# Side-chain changes in a nanobody against a maltose/galactoside acetyltransferase domain protein

The target is a maltose/galactoside acetyltransferase domain-containing protein, possibly just one domain of it. Its site combines a helical stretch near the N-terminus with strands and loops from later in the chain. The binder is a nanobody, numbered sequentially rather than by an antibody scheme. All structures and binding outcomes here are computed predictions, with no measured affinities behind them.

Target sequence: MELEEFLDYLNSGKPVEGNSEYLEYMNELSQEAMKITVELNNAYHEPAEVREYFAKLTGKKIDESFCLFPPFYTDCGKNITIGKNVFINSGCRFQDQGGVFIGDNALIGHNLVLATLNHDFSGTNRNTLLPAPIIIKTNVWIGANVTVLPGVTIGENAVVGAGAVVTKDVPANAVVAGVPARIIKTIKS

Starting nanobody: QVQLVESGGGLVQAGGSLRLSCAASGFTESIKSMGWYRQAPGKEREFVAAINTTLDKTYYADSVKGRFTISRDNAKNTVYLQMNSLKPEDTAVYYCAVIALGSDSFSSIYLYWGQGTQVTVSS

A model of the two together, with the target as the first chain:
């Protein structure tokens, strides 16, 4: 199976069945990602070297303005897209098979978890995965220890308070906090 | 209450065309994907086409590429499947499927199914 075919499958909105060749390929990509992140996370690297590891992990060109503090973890890497002037603090974990898209100027705090795969909720098909992308728009600030669930869009300029669990879209210019996250104020432009 | 209502099925001769519609109602949160599946008698349900509304991209099964077109009316939360050059092998019950954010705080996304509409293509 080719990477393009796999990504088209995940991005189509089709469930991933528990015994499918797509699940097998997904597991292979996870193993390849771990080989890269072990090297990234277990020795000191200069900022330019960190960008090189991230470029290898994503298979994409990474802007020179990108900054990441290891450790970083991903279940794939190949479905991550990053804008300019993005900062990712240490301990972040992206389950990106369903798509992770991060806009320009995003500031991402420690230990962010992005999940883009759900197991089928019905219970009769629990081994089935449902993919949905996470979109983090331009100029978003995410505090430490935040979890974002599949399919969530965080709008431009939004702020997510530390410790929040984001289960719904966050409007542009909103400040959200809590478990589950709720809007607590709006930022004036 | 969330509902998906398919319409536009029917009987058509091979080479003909049909347009299916699926009206989505009762969704209070974002719809992230809309699509069509089909199930022929004695066969498993199979994917036909989908729109990922988050990525603004369309996807098709190989068996329908070039013949079927999926589209959406954003104002009405309605997805359409234009089926051209129909073949007897396209005979099936066609199901609308939607992935959307849930209204509760337990899970972010849920998969919803319509009741299905019959398409029969005679030779």
């Amino acid at each position: 199976m080719e990477l393009e075919e796999f990504l088209d499958y995940l991005n189509s909105g089709k469930p991933v069945e528990g015994n499918s060749e797509y699940l097998e390929y997904m597991n292979e990509l996870s193993q390849e990602a771990m080989k890269i992140t072990v090297e990234l996370n277990n020795a000191y690297h200069e900022p330019a070297e960190v960008r090189e590891y991230f470029a290898k992990l994503t298979g994409k060109k990474i802007d020179e303005s990108f900054c990441l503090f290891p450790p970083f973890y991903t279940d794939c890497g190949k479905n991550i897209t990053i804008g300019k002037n993005v900062f990712i603090n240490s301990g972040c974990r992206f389950q990106d098979q369903g798509g992770v898209f991060i806009g320009d100027n995003a500031l991402i705090g420690h230990n962010l978890v992005l999940a883009t795969l759900n197991h089928d909720f019905s219970g009769t098909n629990r081994n089935t995965l449902l993919p949905a992308p996470i979109i983090i728009k331009t100029n978003v600030w995410i505090g430490a220890n935040v979890t974002v669930l599949p399919g969530v869009t965080i709008g431009e300029n939004a702020v997510v308070g530390a410790g929040a669990v984001v289960t719904k879209d966050v409007p542009a210019n909103a400040v959200v906090a809590g478990v589950p996250a709720r809007i607590i104020k709006t930022i004036k432009s | 209450q969330v509902q998906l209502v398919e319409s536009g099925g029917g009987l058509v001769q091979a080479g003909g065309s049909l347009r299916l519609s699926c009206a989505a109602s009762g969704f209070t949160e974002s719809i992230k994907s809309m699509g069509w599946y089909r199930q022929a008698p004695g066969k498993e349900r199979e994917f036909v086409a989908a729109i990922n509304t988050t990525l603004d991209k369309t996807y098709y099964a190989d068996s329908v590429k070039g013949r079927f077109t999926i589209s959406r009316d954003n104002a009405k939360n309605t997805v359409y499947l234009q089926m051209n050059s129909l073949k007897p092998e396209d005979t099936a019950v066609y199901y609308c499927a939607v992935i959307a954010l849930g209204s509760d705080s337990f899970s972010s996304i849920y998969l919803y199914w319509g009741q299905g509409t019959q398409v029969t293509v005679s030779s």

Each candidate carries one change to the binder and is compared with the best design so far.

1. How is predicted binding affected by serine in place of Thr54, in CDR2? Positively. Threonine touches the target's Pro133 and Ile135, whereas serine, a methyl group smaller, keeps only Ile135. The binder's Lys32 also settles against the target's Gly151, so the smaller residue may let neighboring loops sit more comfortably. Ser54 is carried forward.

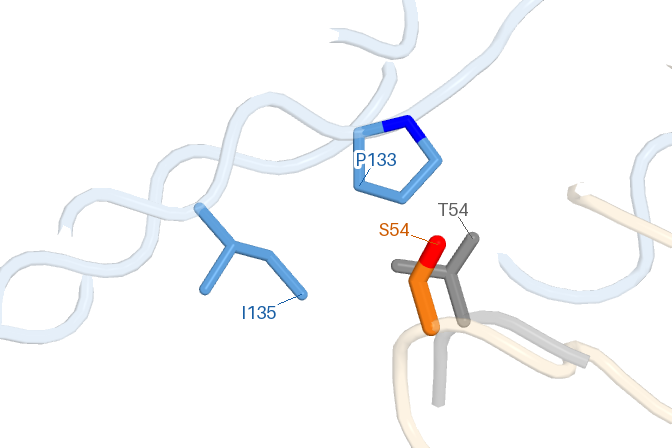
Serine in place of Thr54 beside Pro133 and Ile135, with the old side chain gray, the new one orange and the target's residues blue. Dashes in these pictures mark polar contacts in a single prediction; the text goes by what most predictions agree on, which may be fewer bonds.

2. Would phenylalanine in place of Tyr59, in CDR2, make the nanobody bind any differently? No, essentially no differently, by prediction. Either ring lies against Asp8, Asn11 and Ser12 of the target's helix, and the binder's Leu55 gains a contact with the target's Pro133. The hydroxyl seems to add little, but Tyr59 stays.

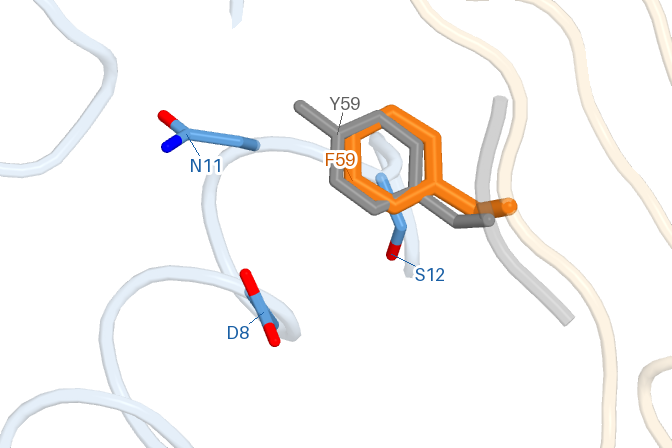
Phenylalanine in place of Tyr59, near the target's Asp8, Asn11 and Ser12.

3. Should leucine in place of Ile109, in CDR3, be considered a downgrade? Yes, a predicted downgrade. Both isomers touch the target's Asn118, Leu130, Ala132 and Pro150. Elsewhere, the binder's Ser107 gains the target's Phe121 while its Ile99 loses Gly13. These contacts do not clearly explain the result, though isoleucine's branching near the backbone may fit better. Ile109 stays.

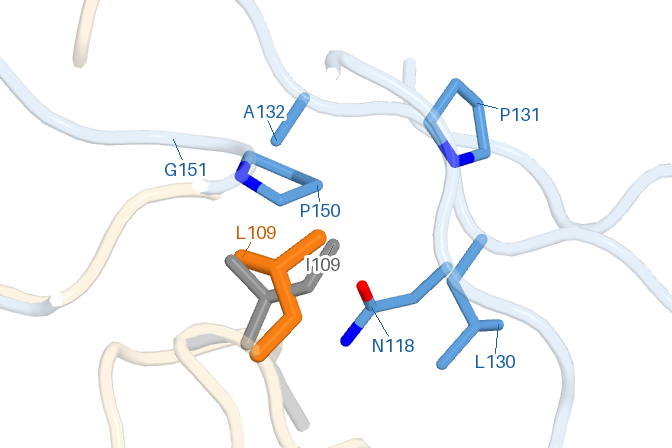
Leucine in place of Ile109, among the target's Asn118, Leu130, Ala132 and Pro150.

4. Does methionine in place of Ile99, in CDR3, improve, impair or maintain binding? It is predicted to maintain it. Isoleucine rests against the target's Gly13, while the longer, more flexible methionine reaches Leu130 instead. This looks like an even trade of nonpolar contact, and Ile99 is retained.

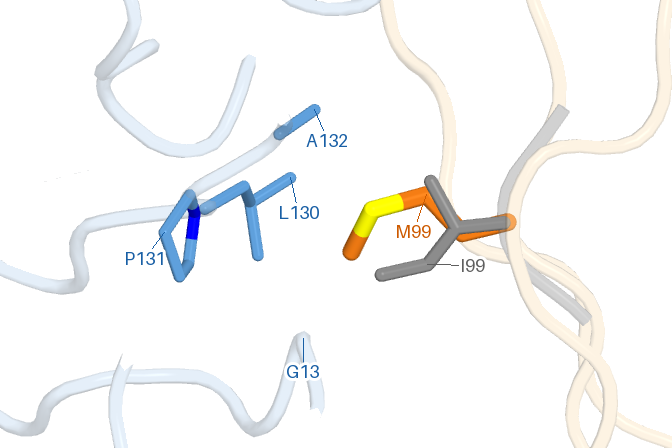
Methionine in place of Ile99, near the target's Gly13 and Leu130.

5. What does histidine in place of Leu55, in CDR2, do to predicted binding? It weakens it greatly. Leucine nestles against the target's Asn11 and Phe101. With histidine, the nanobody cannot be placed reliably on the target, so its new contacts are unknown. A rigid, polar ring plausibly suits this spot much less than an aliphatic side chain. Leu55 stays.

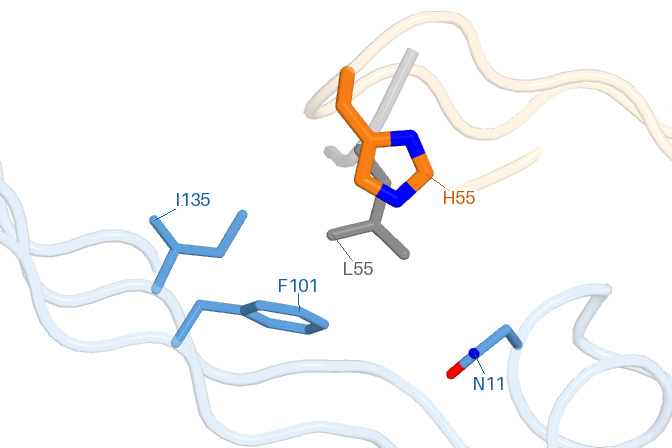
Histidine in place of Leu55, laid onto the earlier design's pose near the target's Asn11, Phe101 and Ile135.

6. Would the nanobody bind any differently with aspartate in place of Ser30, in CDR1? Yes, more weakly, according to the prediction. Serine hydrogen-bonds to the target's Asp169. Aspartate gives up that bond and brings one negative charge close to another, which probably accounts for the loss. Ser30 is kept.

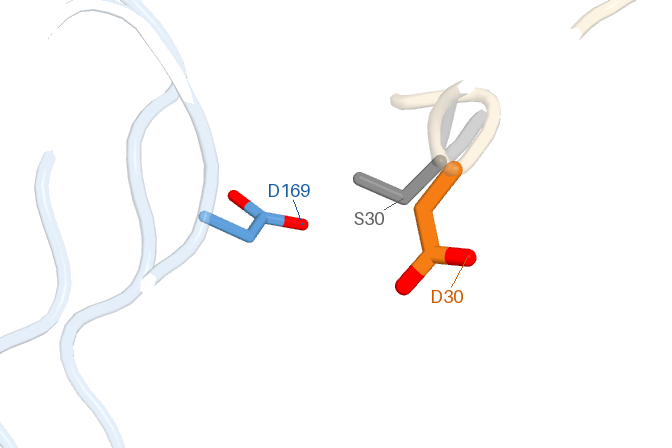
Aspartate in place of Ser30, beside the target's Asp169.

7. Is proline in place of Ser107, in CDR3, a downgrade from the best design so far? No, a predicted upgrade. Serine's hydrogen bond to the target's Asn118 gives way to contact between the proline ring and Phe121. The binder's Phe106 leaves Phe121, and its Ser105 gains the target's Thr167. Proline often sits well against aromatic rings and may also steady the loop. Pro107 is carried forward.

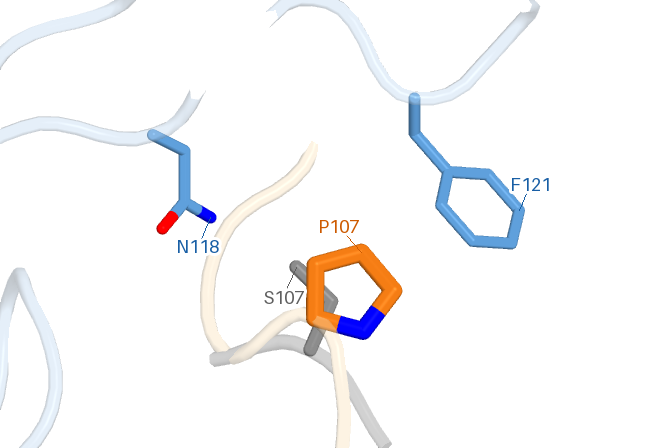
Proline in place of Ser107, near the target's Asn118 and Phe121.

8. With Pro107 present, does phenylalanine in place of Tyr59 strengthen, weaken or preserve binding? It is expected to preserve it. Both rings again cover the target's Asp8, Asn11 and Ser12, which supports the idea that the hydroxyl is dispensable. Tyr59 remains.

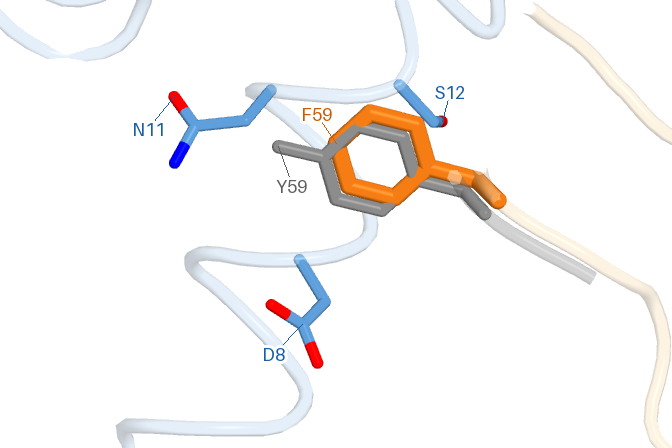
Phenylalanine in place of Tyr59, alongside the target's Asp8, Asn11 and Ser12.

9. How is predicted binding affected by proline in place of Ser108, in CDR3? Negatively. Serine touches the target's Leu149 and hydrogen-bonds to the backbone of Pro150. Proline contacts both, plus Asn118, but cannot donate a hydrogen bond, and the binder's Ser105 loses the target's Thr167. The missing bond, or the stiffness of consecutive prolines, may outweigh the added contact. Ser108 stays.

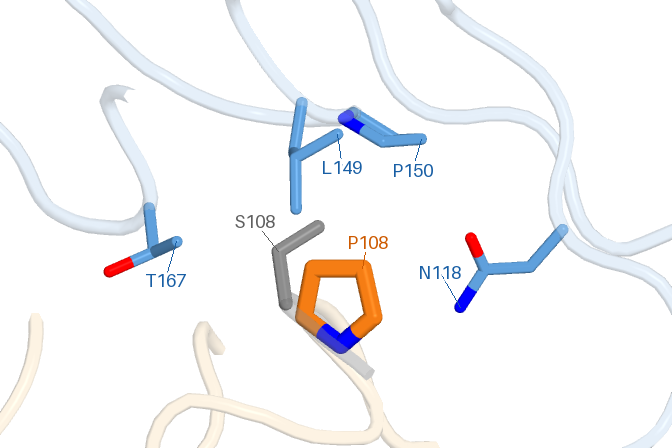
Proline in place of Ser108, near the target's Asn118, Leu149, Pro150 and Thr167.

10. Would arginine in place of Leu101, in CDR3, make any difference to binding? Yes, it is predicted to be much weaker. Leucine lies against the target's Gly151, Lys168 and Asp169. Arginine instead touches Thr167 and hydrogen-bonds to the backbone of Pro150 and Thr167. Some contacts appear elsewhere, but the binder's Lys32 loses a hydrogen bond to the target's Thr153, while Ser54 and Ile99 part from Ile135 and Leu130 respectively. The long, charged side chain seems to unsettle the wider interface. Leu101 is retained.

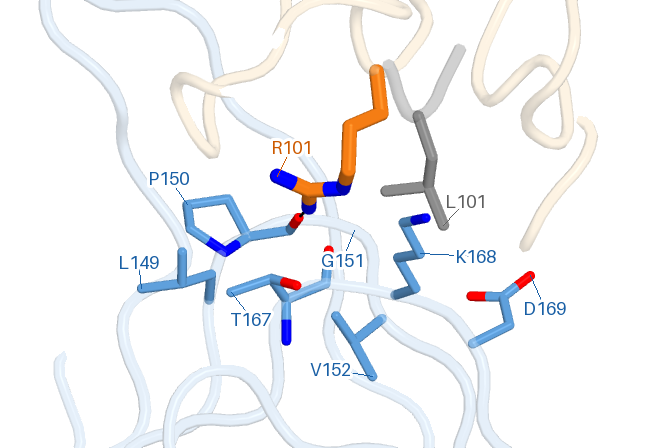
Arginine in place of Leu101, near the target's Pro150, Gly151, Thr167, Lys168 and Asp169.

11. In the design carrying Pro107, should leucine in place of Ile109 count as a downgrade? Yes, the prediction makes it one. The target's Asn118, Leu130, Ala132 and Pro150 remain in contact, and the binder's Ser54 shifts from the target's Ile135 to Pro133. A repeated loss with unchanged partners suggests that side-chain shape matters here. Ile109 stays.

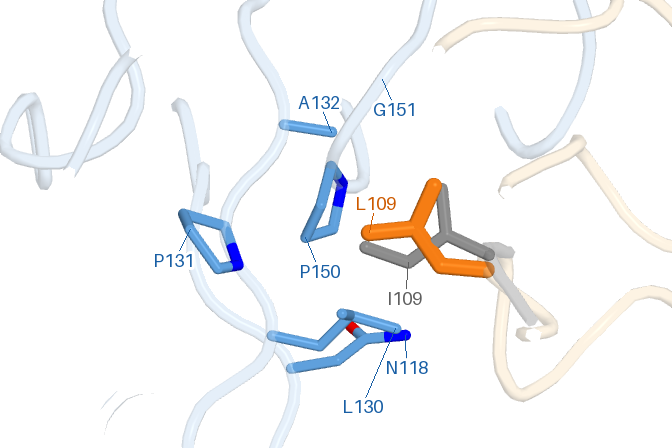
Leucine in place of Ile109, surrounded by the target's Asn118, Leu130, Ala132 and Pro150.

12. Does asparagine in place of Ser33, in CDR1, improve, impair or maintain binding? It is predicted to improve it. Serine only grazes the target's Ser12, whereas asparagine hydrogen-bonds to that residue's backbone. The longer amide side chain apparently spans a gap that the hydroxyl cannot. Asn33 is carried forward.

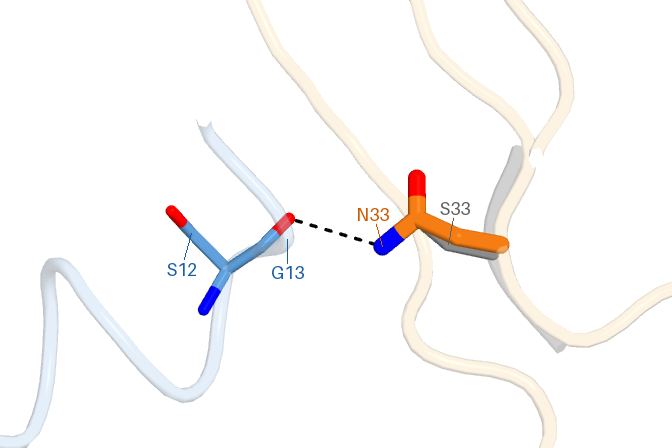
Asparagine in place of Ser33, beside the target's Ser12 and Gly13.

13. How does predicted binding respond to serine in place of Tyr110, in CDR3? It hardly does. Tyrosine makes only glancing contact with the target's Phe121 and Leu130, and serine just brushes Leu130. The binder's Ser105 also loses the target's Pro180, at no evident cost. The large ring appears to contribute little, though Tyr110 stays.

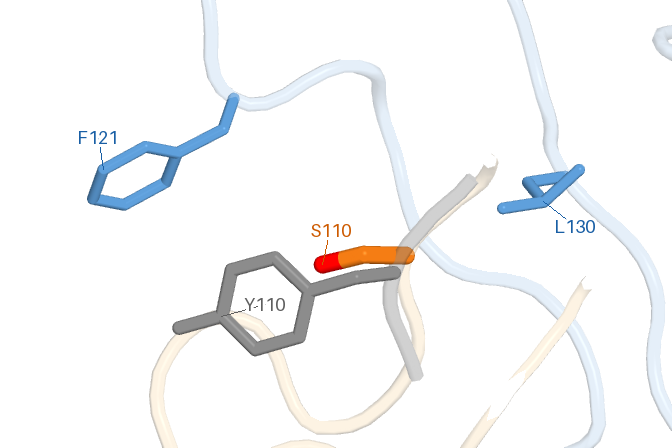
Serine in place of Tyr110, near the target's Phe121 and Leu130.

14. Would isoleucine in place of Tyr110 leave the nanobody binding any differently? No, about the same in the prediction. It too trades tyrosine's faint contact with the target's Phe121 and Leu130 for a light touch on Leu130 alone. Aromatic, polar and aliphatic residues all fare alike, suggesting a peripheral position. Tyr110 is kept.

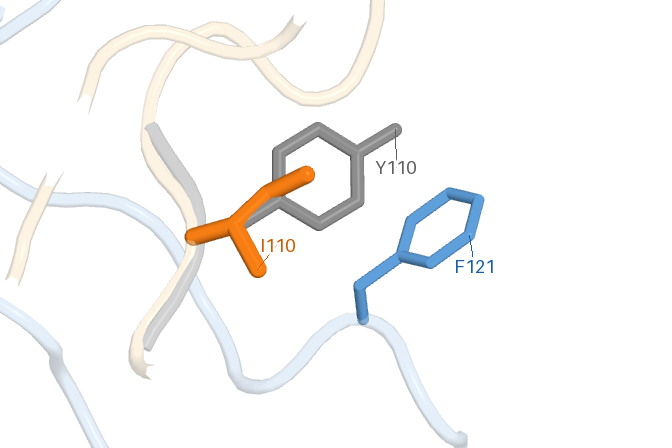
Isoleucine in place of Tyr110, near the target's Phe121.

15. Is threonine in place of Ser54, reversing the first change, a downgrade? Yes, a predicted downgrade. Threonine regains the target's Pro133 alongside Ile135, but the binder's Lys32 no longer rests against Gly151. This mirrors the first candidate and suggests that the extra methyl costs more in overall fit than it adds locally. Ser54 stays.

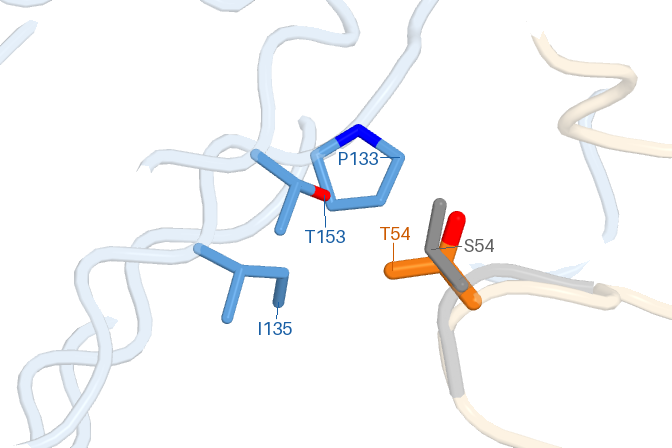
Threonine in place of Ser54, near the target's Pro133, Ile135 and Thr153.

The best design overall is candidate 12, which combines Asn33, Ser54 and Pro107. It is predicted to bind far better than the starting nanobody, with a confidently modelled interface.

Final nanobody: QVQLVESGGGLVQAGGSLRLSCAASGFTESIKNMGWYRQAPGKEREFVAAINTSLDKTYYADSVKGRFTISRDNAKNTVYLQMNSLKPEDTAVYYCAVIALGSDSFPSIYLYWGQGTQVTVSS

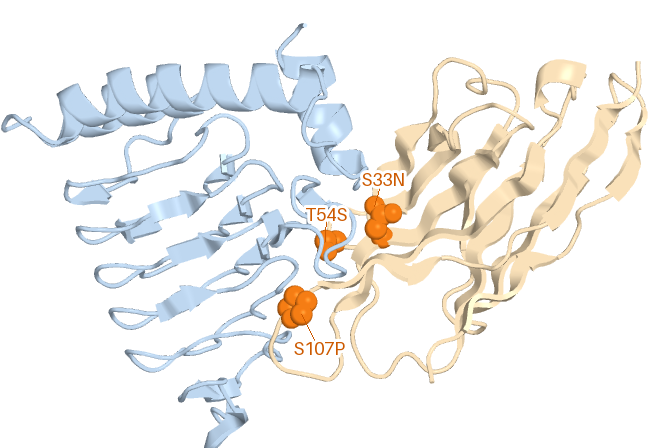
The whole final complex, with the target pale blue, the binder pale orange and the side chains that differ from the start as orange spheres.

What does this target want from a binder? The predictions favor well-fitted nonpolar side chains at several binder positions: leucine at 55 against the target's Phe101, leucine at 101 against Gly151 and Lys168, proline at 107 against Phe121, and isoleucine at 109 among Leu130, Ala132 and Pro150. They also favor small serine at 54 and neutral hydrogen-bond donors, with the binder's Ser30 reaching Asp169, Asn33 the backbone of Ser12, and Ser108 the backbone of Pro150. The binder's Glu29 and Lys32 form modelled salt bridges with the target's Lys168 and Asp169 respectively, though neither is varied here.

Other binder positions look more forgiving: 59 takes either aromatic ring tried, 99 takes isoleucine or methionine, and 110 accepts very different side chains. The predictions argue most strongly against histidine at 55 and arginine at 101. They also disfavor a negative charge at 30, threonine at 54, proline at 108 and leucine at 109.